Side-chain chemistry of a minibinder against a plant BolA-like protein

A site where a helix lies beside a beta strand poses a mixed chemical problem. A binder has to cover nonpolar side chains, accommodate backbone groups that would otherwise bond to water, and avoid burying the nearby charges without partners. Here the site belonged to a BolA-like protein from green plants (Viridiplantae), and the binder was a minibinder of 77 residues. All structures and binding effects were predicted by computation, and none was measured in an experiment.

Target sequence: MSAAAAAVPKGPIATSIQSKLQDALQPSSLSVQNDSHKHAGHSGNPSGAPDAETHFKVEIVSAAFDGKNAVQRHRMVYQLLQEEIDAGLHALALKTKTPAEVGRQ

Starting binder sequence: MEIFGFEVKDPKSNRVFLMFFRRVKNGYRPFGLGVKPIEDDNEHYPFDKEKYKKVILKSKDEAREYFLESAKEVLAQ

In the starting model, the binder's strands lay against a target helix, with binder Ile3, Leu18, Phe20 and Phe31 covering the stretch from target Val71 to Gln82. Binder loops reached the neighboring target loop and strand. Each candidate was made from the running best, initially this design, and compared with it.

The first candidate carried D41K, reversing the charge of a binder loop residue that only grazed target Lys95 and Lys97. The edit was computed to be neutral and was not kept. Lys41 found no lasting partner, while binder Glu50 gained a contact with target Ser43. The original charge probably sat too loosely against the lysines to matter much.

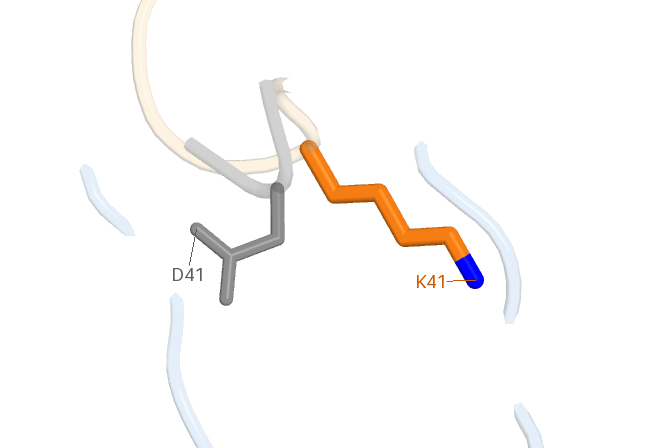
D41K is shown with the old binder laid onto the new pose, the old side chain gray and the new one orange; target residues, blue in close-ups, were too distant to draw. Dashes in these pictures mark polar contacts in a single prediction; only those that persist from model to model count as bonds in the text.

F20W enlarged a ring on the binder's second strand that rested on target Val71, His74, Arg75 and Tyr78. Predicted binding was about the same, so Phe20 stayed. Tryptophan touched the same residues, suggesting that this helix face had room for a larger ring but little more to offer it.

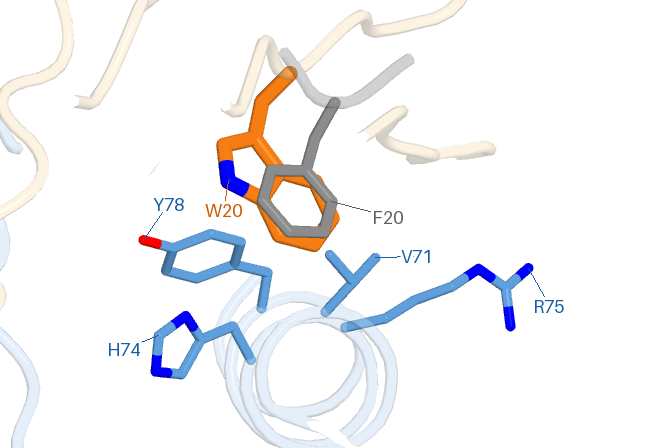
F20W is shown with target Val71, His74, Arg75 and Tyr78.

Binder Phe47, in a loop, nestled among target Tyr78, Ile85, Leu89, His90, Ala91 and Leu92, and F47L exchanged its ring for a branched aliphatic group. This was computed to be neutral, leaving the running best in place. Leucine still reached Ile85, Ala91 and Leu92, which may have preserved enough nonpolar burial.

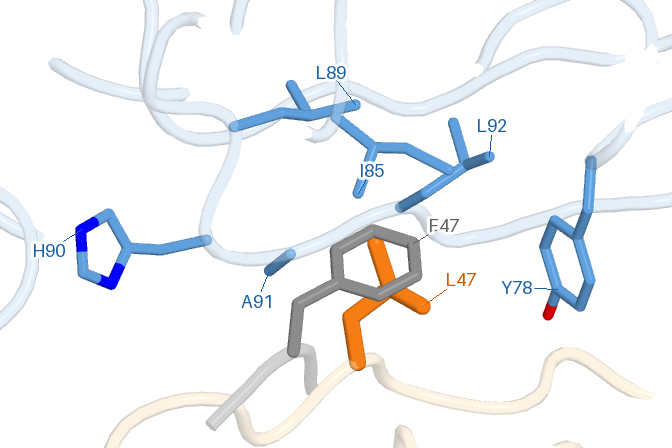
F47L is shown with target Tyr78, Ile85 and Leu89 through Leu92.

On the binder's second strand, R22S shortened an arginine that formed a salt bridge with target Asp86. The computed effect was negligible, and Arg22 was retained. Serine made no stable target contact, and binder Tyr45 came away from target His74. Exposed salt bridges often yield little because water solvates the separated charges well, which may have applied here.

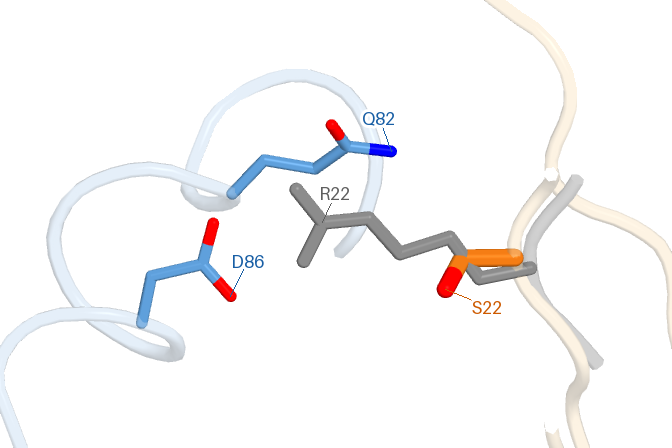
R22S appears beside target Gln82 and Asp86.

Y45Q replaced a ring on the binder's fourth strand that leaned on target His74. The candidate was computed to be level with the running best and was set aside. Gln45 had no consistent contact with the target, so the tyrosine apparently contributed little as it sat in the starting design.

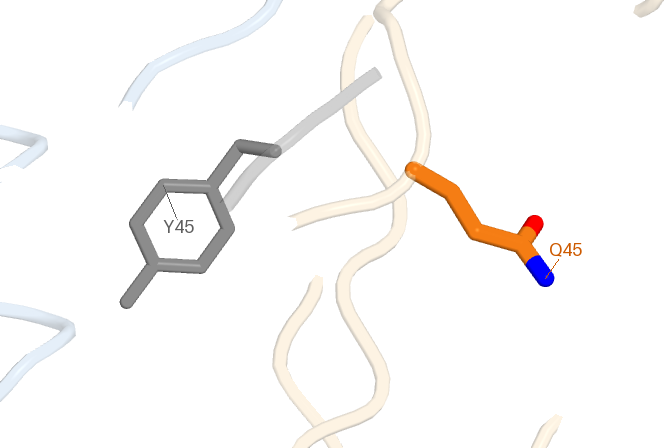
Y45Q is shown with the old binder laid onto the new pose and no target residue near enough to draw.

E7F put an aromatic ring on the binder's first strand, where glutamate had just brushed target Val71. It too was computed to be neutral and was dropped. The binder, however, adopted a different pose. Phe7 occupied the target patch that had held binder Phe47 and formed hydrogen bonds through its backbone to target His90. That patch seemed to attract a ring from either position, showing how similar outcomes can conceal different arrangements.

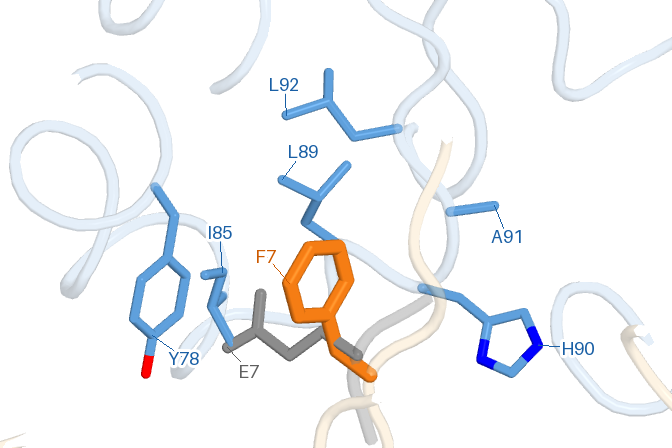
E7F is shown, with the old binder laid onto the new pose, among target Tyr78, Ile85 and Leu89 through Leu92.

E43F made the same substitution on the binder's fourth strand, where glutamate lay against target His74. The edit was computed to be favorable, and this candidate became the running best. Phe43 kept that contact and added a backbone-to-backbone hydrogen bond with target Leu94. Elsewhere, binder Leu18 reached His74 as binder Tyr45 left it, binder Arg22 bonded to target Gln82, and the backbone bond of binder Met1 moved from target Gln82 to Gln79. A ring probably covered the histidine at a lower desolvation cost than a carboxylate and helped the two strands pair.

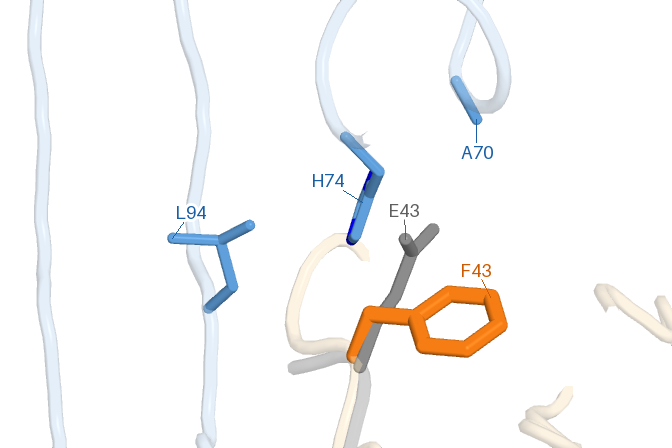
E43F is shown with target Ala70, His74 and Leu94.

With Phe43 in place, F47V shrank the binder residue that now touched target Ile85 and Leu89 through Leu92 and shared a backbone hydrogen bond with His90. This was computed to be unfavorable, so Phe47 remained. Valine held on to His90 alone, backbone bond included, and other contacts lapsed, among them binder His44 with target Ala91. Given that leucine had been tolerated earlier, valine was probably too short to fill the patch.

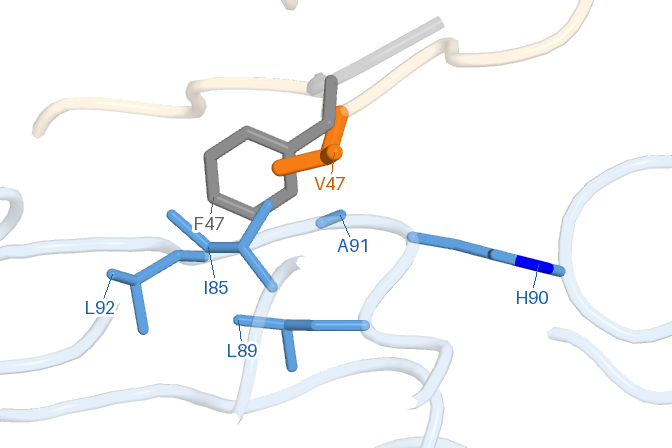
F47V appears with target Ile85 and Leu89 through Leu92.

Lys49, in the binder's first helix, donated a hydrogen bond to the backbone of target Ile85. Its edit, K49N, was computed to be unfavorable and was discarded. Asparagine only skimmed target Ile85 and Leu89. Binder Phe43 and Tyr45 gained contacts, but binder Leu18, Arg22 and His44 lost some. Lysine's length and charge likely suited it to reaching a carbonyl at the end of the target helix.

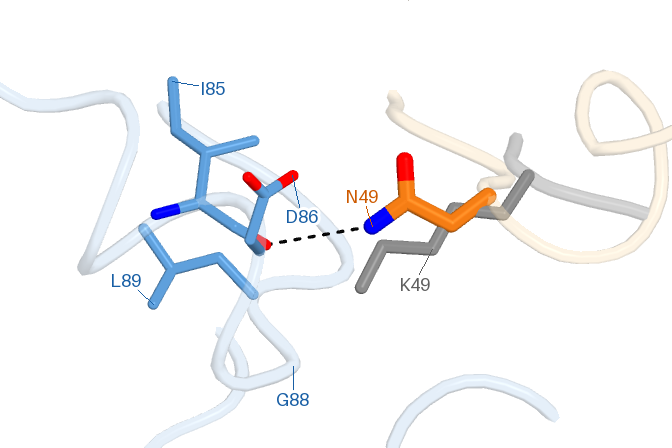
K49N is shown with target Ile85, Asp86, Gly88 and Leu89.

F43R placed a positive charge where the binder's ring covered target His74 and its backbone paired with target Leu94. The change was computed to be unfavorable, and Phe43 stayed. Arginine preserved both interactions, although binder Ile3 lost target Arg75 and binder Leu18 lost His74. Since glutamate and arginine both fared worse than phenylalanine, the position appeared to prefer an uncharged ring, and the backbone bond alone seemed insufficient.

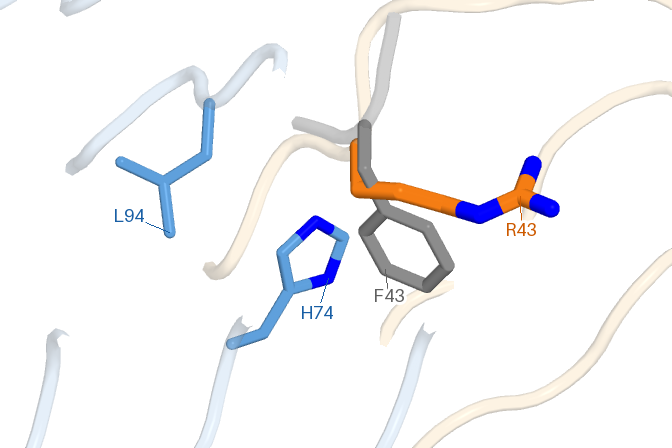
F43R appears beside target His74 and Leu94.

In the adjoining binder loop, N42V swapped an amide that rested on target Lys95 for a small nonpolar branch. It was computed to be strongly favorable and joined Phe43 in the running best. Val42 touched target Ala93 as well as Lys95. Binder Tyr45 gained a hydrogen bond to target His74 and binder Phe31 reached target Ile85, while binder Glu7 and His44 each gave up a contact. Valine favors extended backbones, so it may have steadied the strand pairing while covering the alanine methyl and the hydrocarbon part of the lysine.

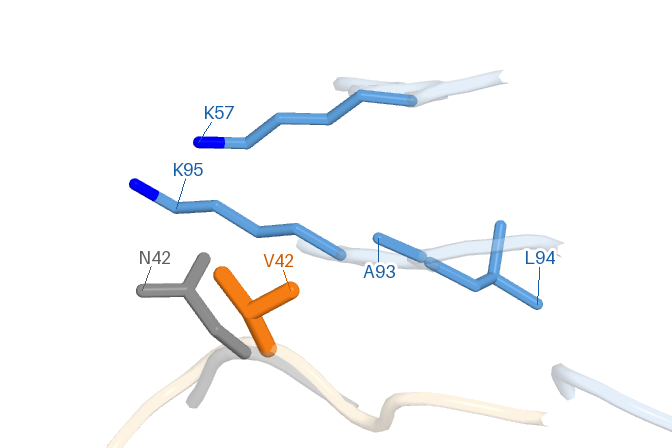
N42V is shown with target Lys57, Ala93, Leu94 and Lys95.

D48N removed the charge from a binder loop residue in glancing contact with target His90. The result was computed to be neutral, and the edit was not carried forward. Asn48 had no persistent partner, as might be expected of a position at the margin of the interface.

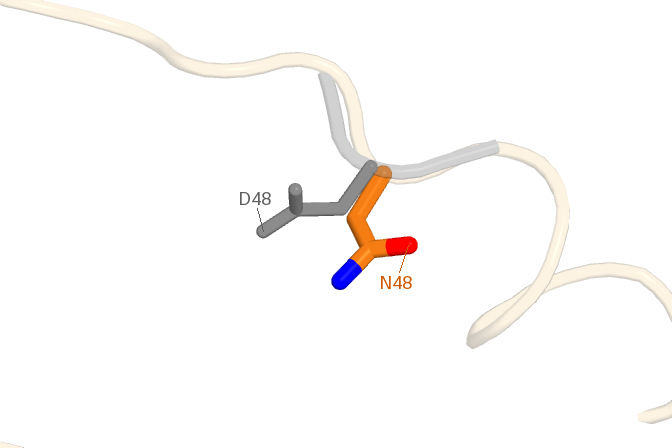
D48N is shown with no target residue close enough to draw.

Y45E put a carboxylate on the binder's fourth strand. By now Tyr45 lay against target His74, Tyr78 and Leu94, hydrogen-bonded to His74, and paired its backbone with target Leu92. The edit was computed to be strongly unfavorable and was rejected. Glu45 kept the backbone pairing and both touched and hydrogen-bonded to Tyr78, but it lost His74 and Leu94. Binder Met1 and Arg22 also lost hydrogen bonds. The likely cost was a partly buried charge in place of a well-seated ring. Glutamine had been tolerated here, but it was uncharged and was tried when the tyrosine was much less engaged.

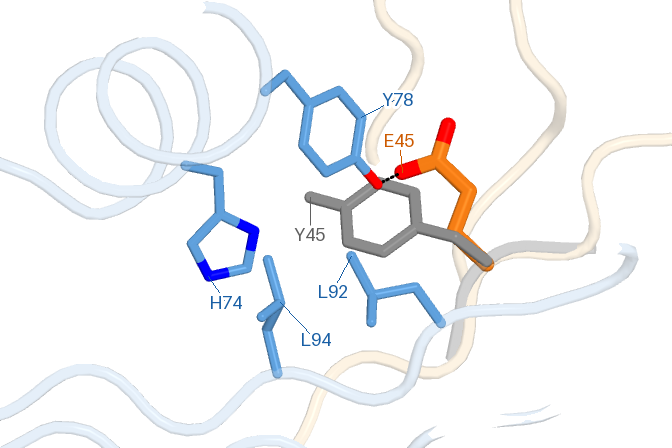
Y45E appears with target His74, Tyr78, Leu92 and Leu94.

V55I added a carbon to a binder loop residue that had no regular contact with the target. Computed binding was essentially unchanged, and Val55 was kept. Isoleucine likewise stayed off the target, so the extra bulk presumably had nothing there to act on.

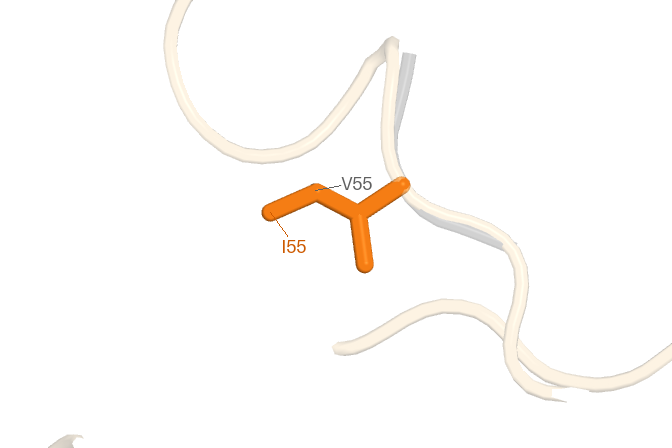
V55I is shown with no target residue in drawing range.

P46S replaced a proline on the binder's fourth strand that lightly touched target His90 and Ala91. This candidate was computed to be favorable and became the running best. Serine touched the same residues just as lightly, while binder His44 lost its contact with target Ala93 and binder Lys49 its bond to target Ile85. The contacts did not explain the gain. Removing proline's backbone restriction may have relaxed the strand.

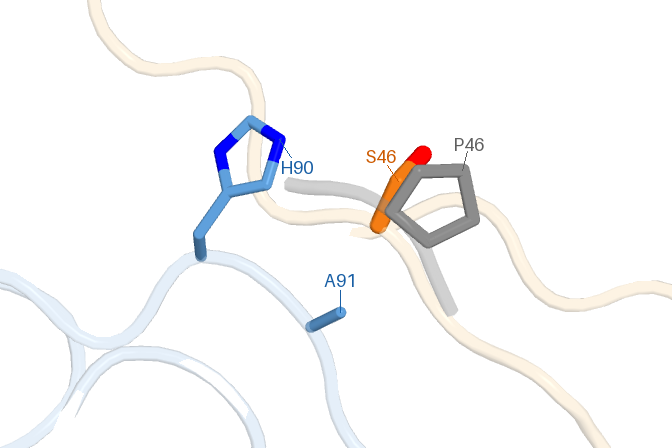
P46S appears beside target His90 and Ala91.

F47Y added a hydroxyl to the binder ring seated among target Tyr78, Ile85 and Leu89 through Leu92. The edit was computed to be neutral and was not adopted. Tyr47 preserved those contacts and the backbone bond to target His90 and added a hydrogen bond to Tyr78, while binder Lys49 regained its bond to Ile85. The hydroxyl's new bond may only have repaid the cost of leaving water.

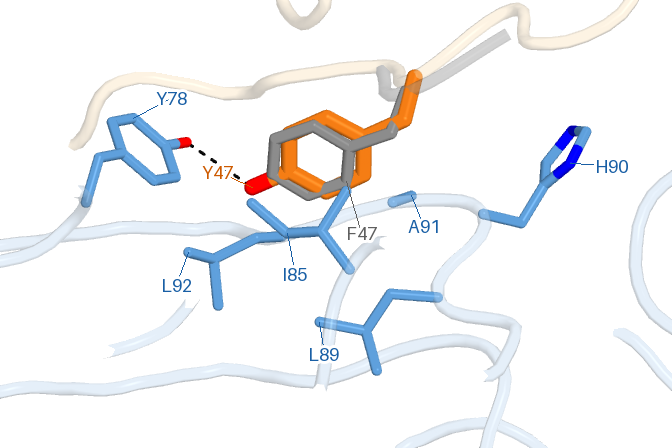
F47Y is shown with target Tyr78, Ile85 and Leu89 through Leu92.

The best design overall combined E43F, N42V and P46S. It was computed to be far more favorable than the start, and its interface was predicted with confidence.

Final binder sequence: MEIFGFEVKDPKSNRVFLMFFRRVKNGYRPFGLGVKPIEDDVFHYSFDKEKYKKVILKSKDEAREYFLESAKEVLAQ

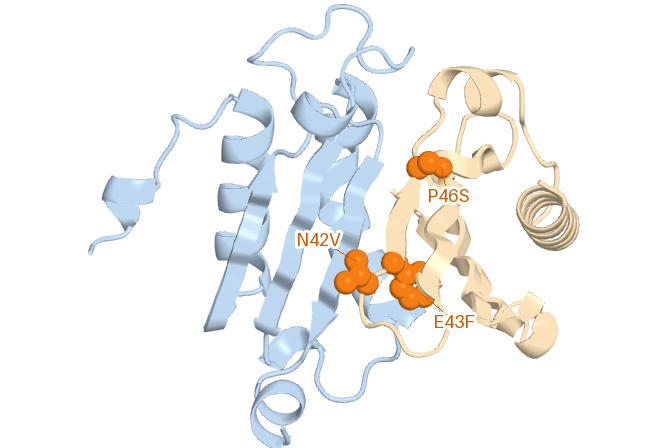
The whole final complex is shown with the target pale blue, the binder pale orange, and the side chains changed by N42V, E43F and P46S as orange spheres.

For this target, the predictions favored a binder that covered the helix with nonpolar side chains while pairing its backbone with the neighboring strand and loop. Binder Phe43, Tyr45 and Phe47 carried that pairing, to target Leu94, Leu92 and His90 respectively. The preferred binder side chains were a small nonpolar branch at 42, aromatic rings at 43 and 45 around target His74, and serine over proline at 46. Position 47 called for a large hydrophobic group, with leucine and tyrosine each matching phenylalanine where tried. At 49, lysine was preferred to asparagine and reached the backbone of target Asp86 in the final model.

Binder Ile3, Leu18, Phe20 and Phe31 covered the target helix, though only Phe20 was varied, and a larger ring there brought no predicted gain. Nor did altering the charges at binder positions 22, 41 and 48. The predictions argued against a charge of either sign at 43, a carboxylate replacing a well-seated Tyr45, and shortening to valine at 47 or asparagine at 49.